Side-chain replacements in a minibinder against a PIN domain protein

The target is a PIN domain-containing protein from Coriobacteriales.

Target sequence: MLVDTNVWLDYFMGEGPQLDEICGLVAAAHHSKLTLLYAPTSAKDLFYLIPRRLRRTEGREGISYRPAAWACLRRLMEIATAAPLSFPECELARMLGKTFSDFEDNLILAAAETAKADYVVTQDRAFLASAPEVCVTPARAMELLGVSFGDE

Starting minibinder: MYSRLYELLRRMSGRGAALLYAADVFFKENADEFPDAKELSLDELVERLTDEQAEEILQIAEDFLRNGQ

Predicted starting complex, target first:
């Protein structure tokens, strides 16, 4: 499964309405029940967003939280594998623009296609609506694995 | 599931990234107590912590949030 930036961000910050399901996916990957993927563009966005989120939460200006971003990237690369994202994916994403107007979403779809990922895991309602056969919520992803949250 | 790492991330109340940094600092500074650390995942390392060591990581995270690196 290819996991979108907004899902990774909730995992690393430890927040959000589907955090339990996201942690369930990471636990399943740790036990070799699935392979988690990330897009290189998501890694780039996470590096930018994580310190910004920490500053906003703590209300502190002038303090750098960049070391937390580096720690999150190291953790990301421990639990997931980079999806391919090079010239073929950029070209496919551009061609998808005839149907889907969001180039960043199209890059995610193209990376998932090359990596042969069954699903894209996202919390973005617009992305879920535009590509409903590929995009699933964290809760739906857990159902598709046959793994319920908890001991069942 | 309820891994110890996940429980610690939840205790950070939306600041889990600081916990991950603090864990990196802790294991680097306490490498002698974890000689096989590079062969283990973060999940496995956290499961080996005493409660006192886990609280130390949480304190490192709080200090980082207050002061930065």
């Amino acid at each position: 499964m290819l996991v979108d930036t907004n899902v990774w961000l909730d995992y690393f910050m430890g927040e959000g309405p589907q955090l339990d399901e996201i942690c369930g996916l990471v636990a399943a990957a740790h036990h070799s029940k699935l392979t988690l993927l990330y897009a290189p563009t998501s890694a780039k966005d996470l590096f930018y967003l994580i310190p910004r989120r920490l500053r906003r939460t703590e209300g502190r200006e002038g303090i750098s939280y960049r070391p937390a971003a580096w720690a999150c990237l190291r953790r990301l690369m421990e639990i997931a594998t980079a999806a391919p994202l090079s010239f073929p994916e950029c070209e496919l994403a551009r061609m998808l623009g005839k149907t889907f107007s969001d180039f960043e979403d199209n890059l995610i779809l193209a990376a998932a296609e090359t990596a042969k990922a069954d699903y894209v895991v996202t919390q973005d309602r617009a992305f879920l609506a535009s590509a409903p056969e590929v995009c699933v919520t964290p809760a739906r992803a857990m159902e598709l694995l046959g793994v319920s949250f908890g001991d069942e | 599931m309820y891994s110890r790492l996940y429980e610690l991330l939840r205790r950070m109340s939306g600041r889990g990234a600081a916990l991950l940094y603090a864990a990196d600092v802790f294991f680097k500074e306490n490498a002698d107590e974890f000689p096989d650390a590079k062969e283990l995942s973060l999940d496995e390392l956290v499961e080996r912590l005493t409660d006192e060591q886990a609280e130390e990581i949480l304190q490192i995270a709080e200090d980082f949030l207050r002061n930065g690196q």

All structures and binding outcomes here are computational predictions, and none has been measured.

The first trial is Leu5Glu, in the binder's first helix, where leucine only grazes target Arg75. The calculation disfavors it, so the starting sequence remains the working design. Glu5 forms a salt bridge with Arg75, but binder Leu42 loses its backbone hydrogen bond to target Glu78. The new charge pair may not repay that disturbance.

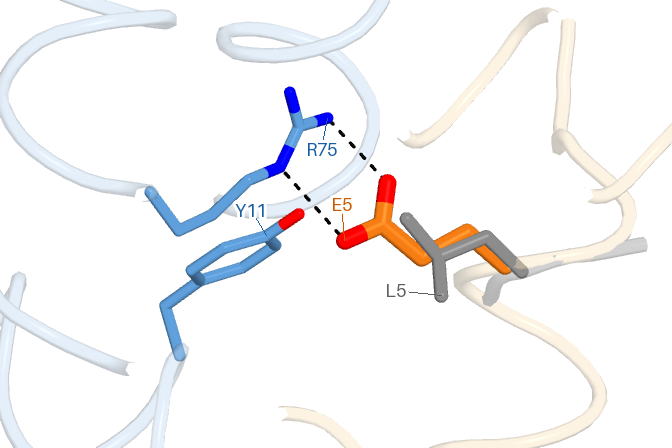
Leu5Glu beside target Tyr11 and Arg75, with the old side chain gray, the new one orange and target residues blue. Throughout, dashed lines are the polar contacts of just the one model drawn; the description keeps to bonds found in a majority of the models.

Next comes Ala17Thr/Leu20Tyr/Leu65Phe. In the second helix, Ala17 shares a backbone hydrogen bond with target Phe12, and Leu20 rests against target Phe12, Cys72 and Arg75. Leu65, in the fourth, contacts target Glu58 and Tyr65. The combination is expected to be a much weaker binder and is dropped. No reliable pose emerges; crowding by larger side chains is plausible, but no single replacement can be blamed.

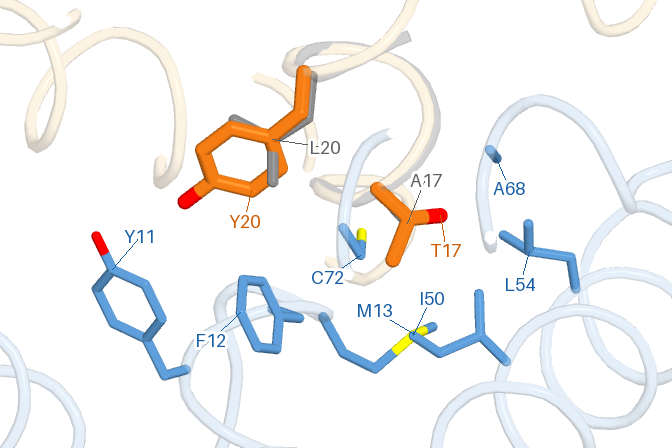
Ala17Thr/Leu20Tyr among target residues including Phe12, Met13 and Cys72.

Gln69Asn shortens the binder's last residue, which lies against target Pro67. Predicted binding is essentially unchanged, and glutamine stays. Asparagine still reaches Pro67, suggesting that either length serves, although binder Arg66 loses a backbone hydrogen bond to target Arg60.

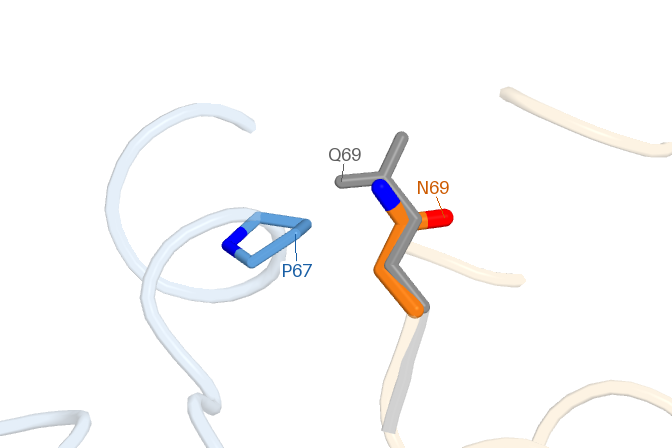
Gln69Asn next to target Pro67.

In Arg15His/Leu42Val/Arg66Val, loop residue Arg15 starts out touching target Met13, Leu54 and Thr57 and forming a salt bridge with Glu58. Leu42 in the third helix and Arg66 in the fourth make backbone hydrogen bonds to target Glu78 and Arg60, respectively. Disfavored by the calculation, this set is discarded. His15 hydrogen-bonds to Thr57 but lacks the salt bridge, Val42 keeps its bond, and Val66 hardly reaches the target. Lost polar contacts may contribute, though the effects cannot be separated.

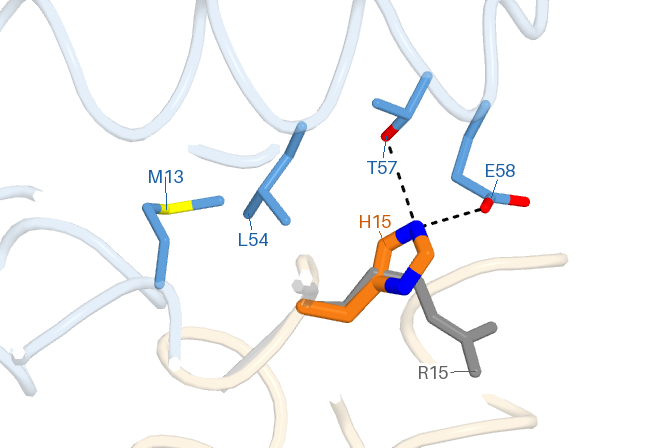
Arg15His with target Met13, Leu54, Thr57 and Glu58.

Arg66Phe changes only the residue whose backbone bonds to target Arg60. The calculation has no clear preference, so arginine remains. Phenylalanine keeps the bond and leans on Arg60, which suggests that the binder needs no positive charge here.

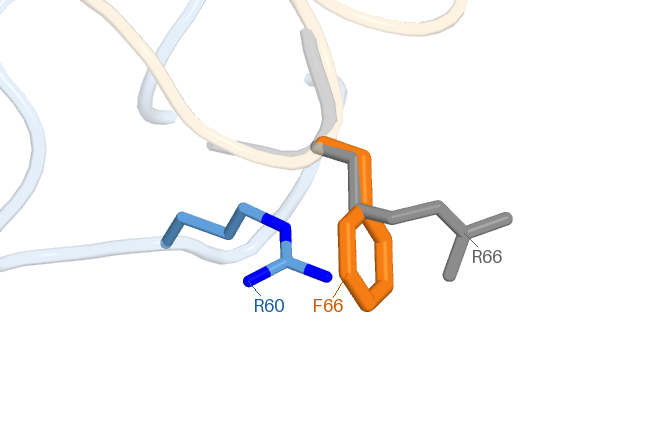
Arg66Phe beside target Arg60.

Gly14His/Ala18Tyr/Leu65Asn alters a loop glycine that skims target residues Met13 to Glu15, a second-helix alanine near target Ala68, and the leucine on target Glu58. Much weaker binding is expected, and the set is rejected. Without a dependable pose, there are no contacts to explain why.

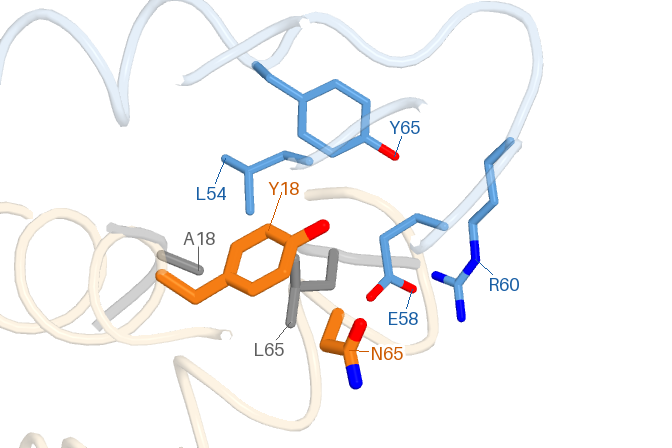
Ala18Tyr/Leu65Asn with target Leu54, Glu58, Arg60 and Tyr65.

Gly14Trp replaces that same lightly touching glycine on its own. The calculation strongly disfavors it, and glycine stays. Tryptophan reaches target Gly14, Leu19 and Cys23, but binder Tyr6 leaves target Leu19, and binder Arg15 leaves target Leu54 and Thr57. The large ring seems to gain its contacts by displacing the binder.

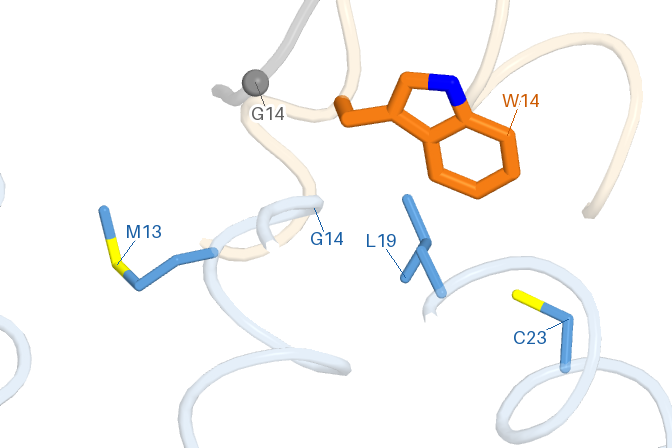
Gly14Trp, with the old binder laid onto the new pose, near target Met13, Gly14, Leu19 and Cys23.

Leu65Tyr revisits the leucine that lies on target Glu58 and bonds through its backbone to target Tyr65. Expected binding is about level, so leucine is retained. The new tyrosine hydrogen-bonds to target Thr57 and the backbones of Leu54 and Glu58, while binder Arg15 loses its Thr57 contact and Glu58 salt bridge. Gains and losses probably cancel.

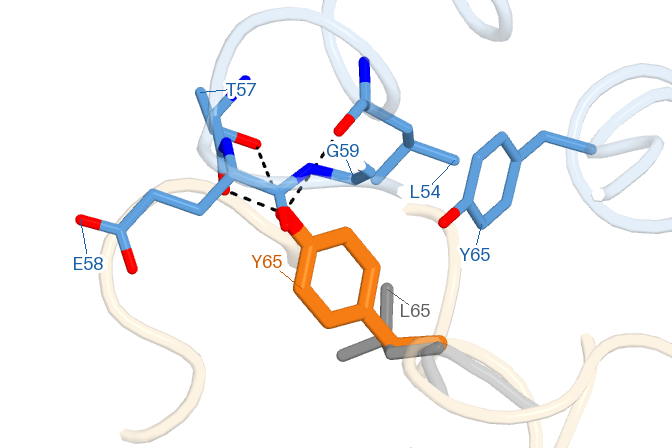
Leu65Tyr with target Leu54, Thr57, Glu58 and Tyr65.

Asp24Glu lengthens a second-helix acid that forms a salt bridge with target Arg74. This replacement is favored by the calculation and enters the working design. Glutamate keeps the bridge and adds packing against target Ala71, while binder Ser13 and Gly14 gain hydrogen bonds to the target backbone at Gly14 and Met13, respectively. The extra methylene may let the charges pair while the loop settles more closely.

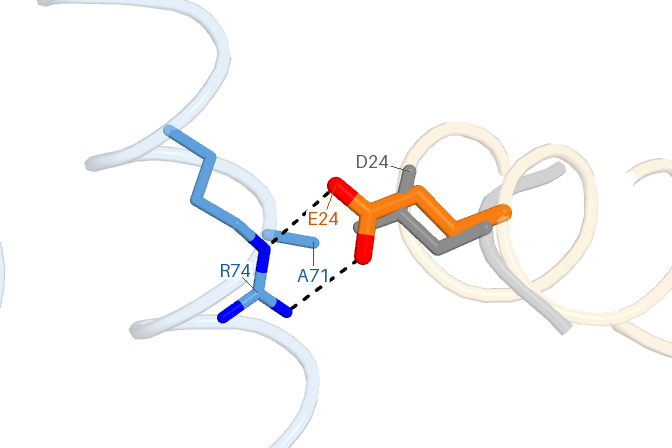
Asp24Glu with target Ala71 and Arg74.

Tyr2Phe removes a hydroxyl near the binder's N terminus, where the ring touches target Asp20. It makes little difference to the calculation and is not adopted here. Phenylalanine holds the same contact, so the hydroxyl appears dispensable.

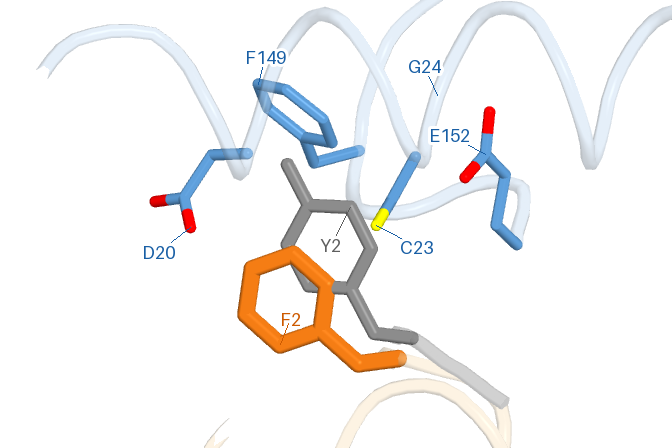
Tyr2Phe near target residues including Asp20, Cys23 and Phe149.

Ala37Val enlarges a loop residue with no persistent target contact. Predicted binding holds steady, and alanine stays. Valine also makes no lasting contact, which likely explains the indifference.

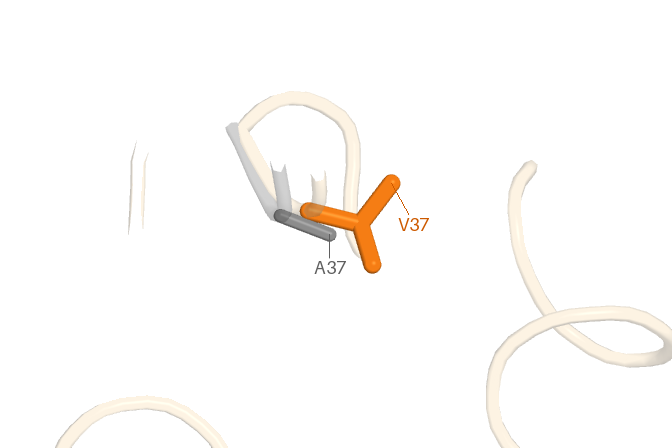
Ala37Val, with no target residue close enough to draw.

Arg10Leu/Arg15Leu/Glu24Arg changes the binder's salt-bridge partners for target Asp20, Glu58 and Arg74, respectively. The result is expected to bind far more weakly and is set aside. No trustworthy pose is found. Leucines cannot pair with acids, and Arg24 would face another arginine, so lost charge complementarity is a reasonable guess for the group.

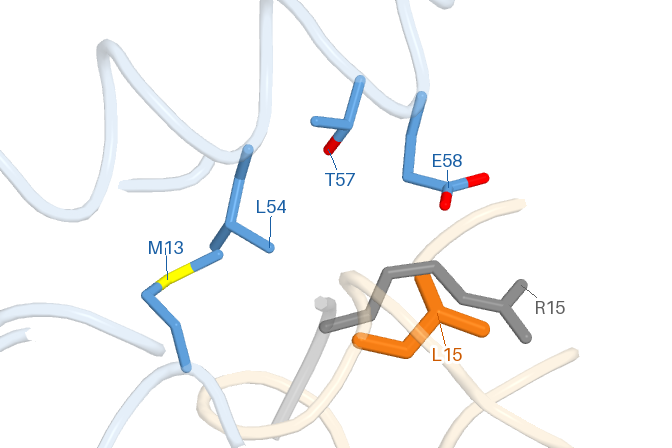
Arg15Leu with target Met13, Leu54, Thr57 and Glu58.

Arg10Lys exchanges the first-helix partner of target Asp20 for another basic residue. The calculation treats the two about equally, leaving arginine in place. Lysine preserves the salt bridge, suggesting that charge matters more than exact shape.

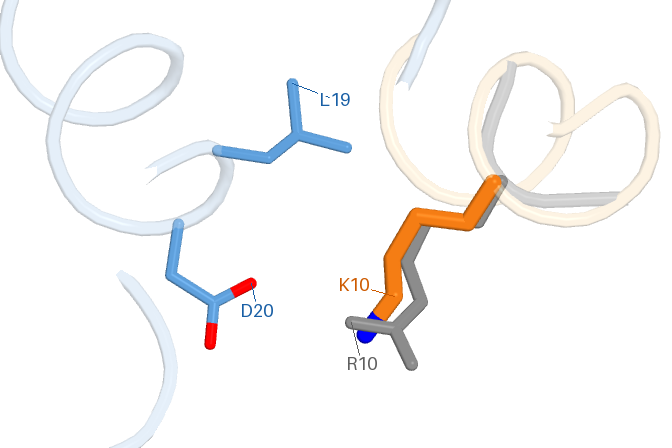
Arg10Lys beside target Leu19 and Asp20.

Leu9Phe/Phe64Tyr/Asn67Glu spans the first and fourth helices. Leu9 touches target Tyr11, Phe64 covers target Tyr65, Pro67 and Ala68, and Asn67 brushes target Ile63. A weaker binder is expected, so none is kept. Those contacts survive, and Tyr64 adds a hydrogen bond to the Ala68 backbone. However, binder Tyr21 loses its Ala68 contact and binder Ser13 and Gly14 lose their hydrogen bonds, which may outweigh the addition.

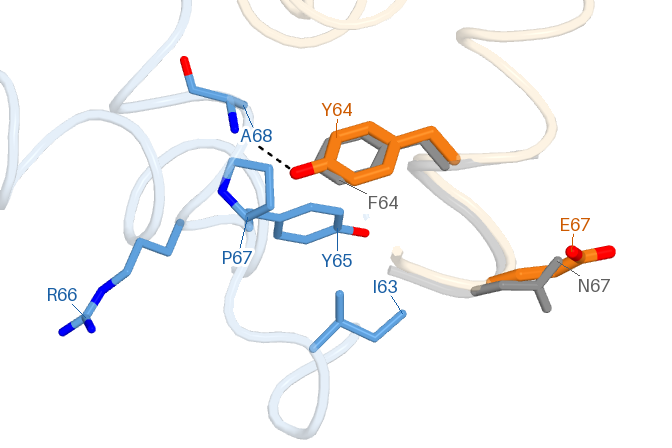
Phe64Tyr/Asn67Glu with target Ile63, Tyr65, Pro67 and Ala68.

Gly16Gln adds a side chain at the start of the second helix, where glycine bonds backbone to backbone with target Met13. It is heavily disfavored by the calculation and dropped. Glutamine bonds to the backbone of target Tyr11 instead and presses on target Met13 and Gly14, while binder Leu9 and Arg15 lose packing. Glycine probably allows a close approach that glutamine obstructs.

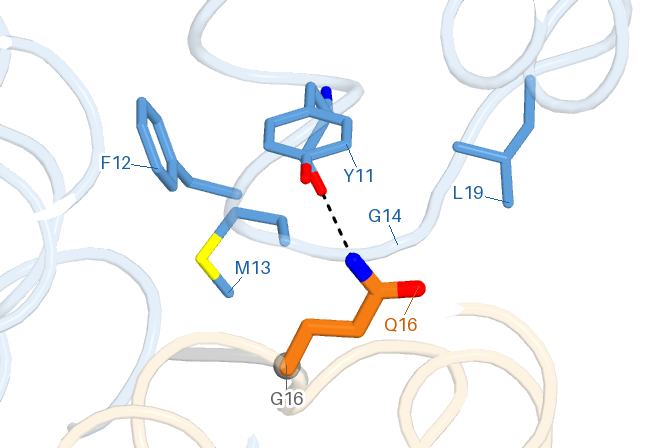
Gly16Gln among target Tyr11, Phe12, Met13 and Gly14.

Tyr2Phe/Ala17Pro/Glu44Asp involves the ring on target Asp20, the alanine bonded to the backbone of target Phe12, and a third-helix acid against target His30. The calculation favors the set, and all three join the working design. Proline cannot donate a backbone hydrogen bond, but it nestles among target Phe12, Met13, Ile50, Leu54, Ala68 and Cys72. Asp44 hydrogen-bonds to His30, Phe2 loses steady contact, and binder Arg15 gives up its salt bridge and some packing. Filling the hydrophobic pocket is an appealing explanation, although proline's share is not isolated.

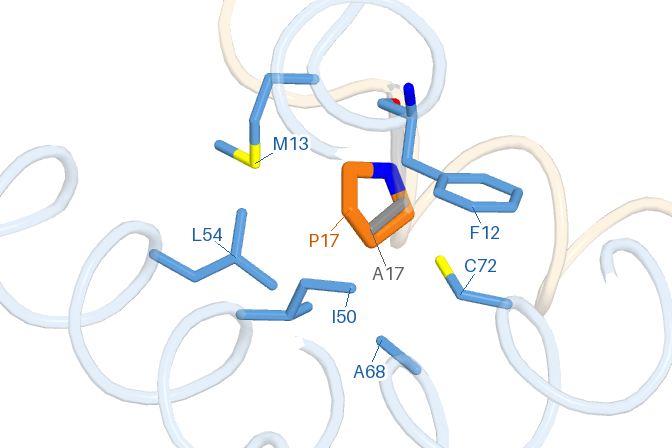
Ala17Pro with target Phe12, Met13, Ile50, Leu54, Ala68 and Cys72.

In Glu24Asp/Leu42Arg/Phe64Tyr, the outgoing glutamate contacts target Ala71 and Arg74, the leucine target Arg75 and Glu78, and the phenylalanine the patch around target Pro67. Expected binding falls sharply, and the working design stands. Asp24 loses Ala71, Arg42 trades packing on Arg75 for Glu78, and Tyr64 leaves Pro67 while bonding to the target backbone at Ser64 and Ala68. Each surrenders some packing, so the cost may be shared.

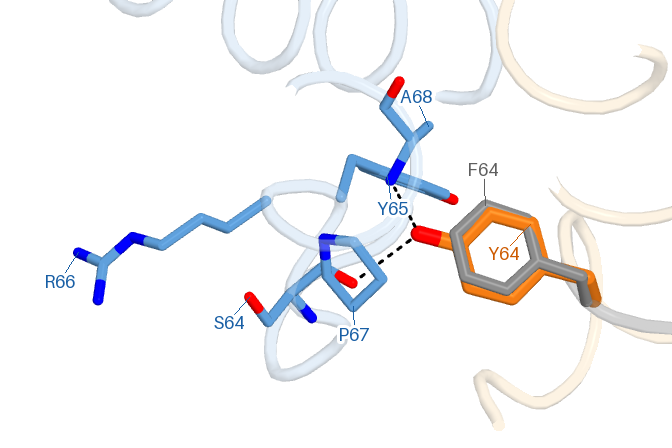
Phe64Tyr with target Ser64, Tyr65, Pro67 and Ala68.

Leu20Phe puts a ring where leucine meets target Phe12, Cys72 and Arg75. It is expected to be a stronger binder and becomes the working design. Phenylalanine retains those neighbors and adds target Tyr11 and Ala71, probably filling the site more completely. The earlier tyrosine here carried an extra hydroxyl and came with other replacements, so that result does not rule out a ring.

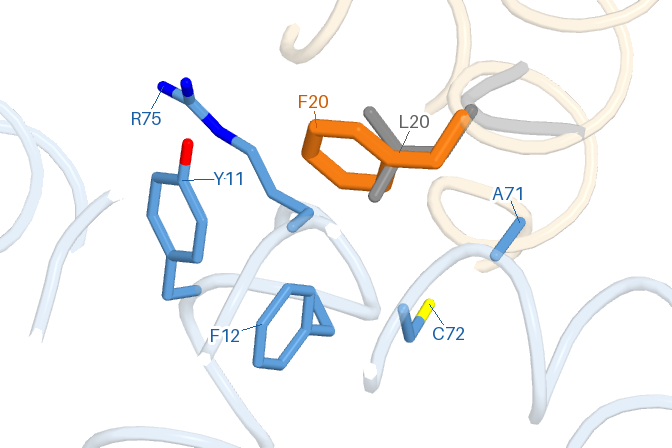
Leu20Phe among target Tyr11, Phe12, Ala71, Cys72 and Arg75.

Pro17Ile replaces the proline in the pocket lined by target Phe12, Ile50 and their neighbors. The calculation disfavors it by a wide margin, and proline stays. Isoleucine touches most of the pocket and restores the backbone bond to Phe12, but no longer packs against that residue, and binder Ser13 loses its hydrogen bond. These changes hardly explain so large a drop; a beta-branched side chain may fit poorly at this helix start.

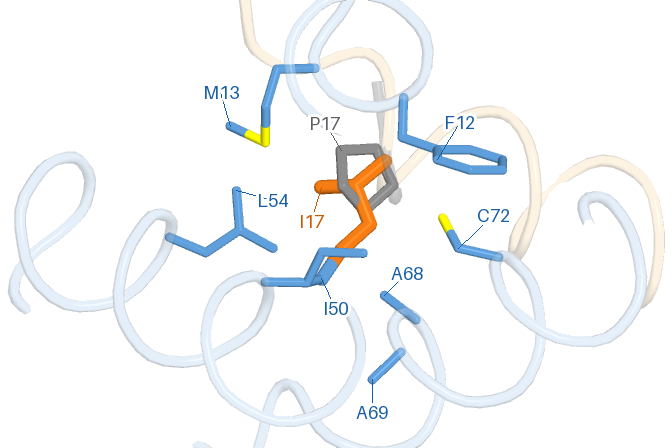
Pro17Ile among target residues including Phe12, Met13, Ile50 and Leu54.

The best design overall carries Tyr2Phe/Ala17Pro/Leu20Phe/Asp24Glu/Glu44Asp and is expected to be a much stronger binder than the start, with a confidently predicted interface.

Final sequence: MFSRLYELLRRMSGRGPALFYAAEVFFKENADEFPDAKELSLDDLVERLTDEQAEEILQIAEDFLRNGQ

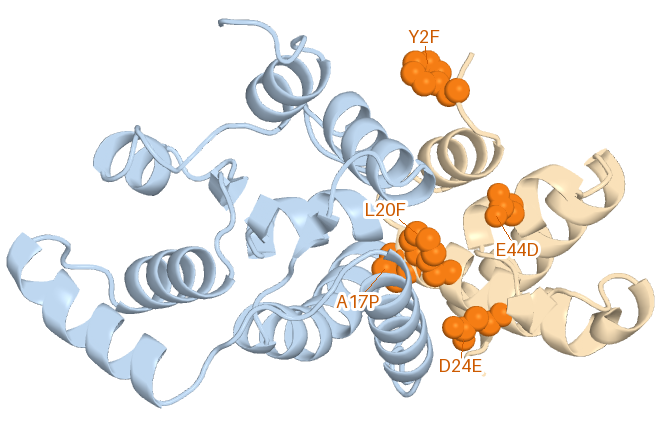
The final complex, with the target pale blue, the binder pale orange and side chains that differ from the start as orange spheres.

Against this target, the predictions favor a closely fitted second helix: compact Pro17 in the hydrophobic pocket, aromatic Phe20 against target Tyr11, Phe12 and Cys72, and Glu24 lying across target Ala71 to pair with Arg74. Just before these, binder Ser13 to Gly16 hydrogen-bond to the target backbone, with glycine preferred at binder positions 14 and 16 over the larger residues tried.

Around this center, the favored design keeps hydrophobic Leu42 against target Arg75, Tyr21 and Phe64 over target Pro67 and Ala68, and Asp44 bonded to target His30. Binder positions 2, 10, 37, 65, 66 and 69 each tolerate the single replacement tried. The calculations argue against bulk at binder positions 14 and 16, isoleucine at 17 and glutamate at 5. On evidence from combined replacements only, they also discourage tyrosine at 64 and disrupting several charge pairs at once. Added contacts tend to be favored when the backbone pairing around target Met13 survives alongside them.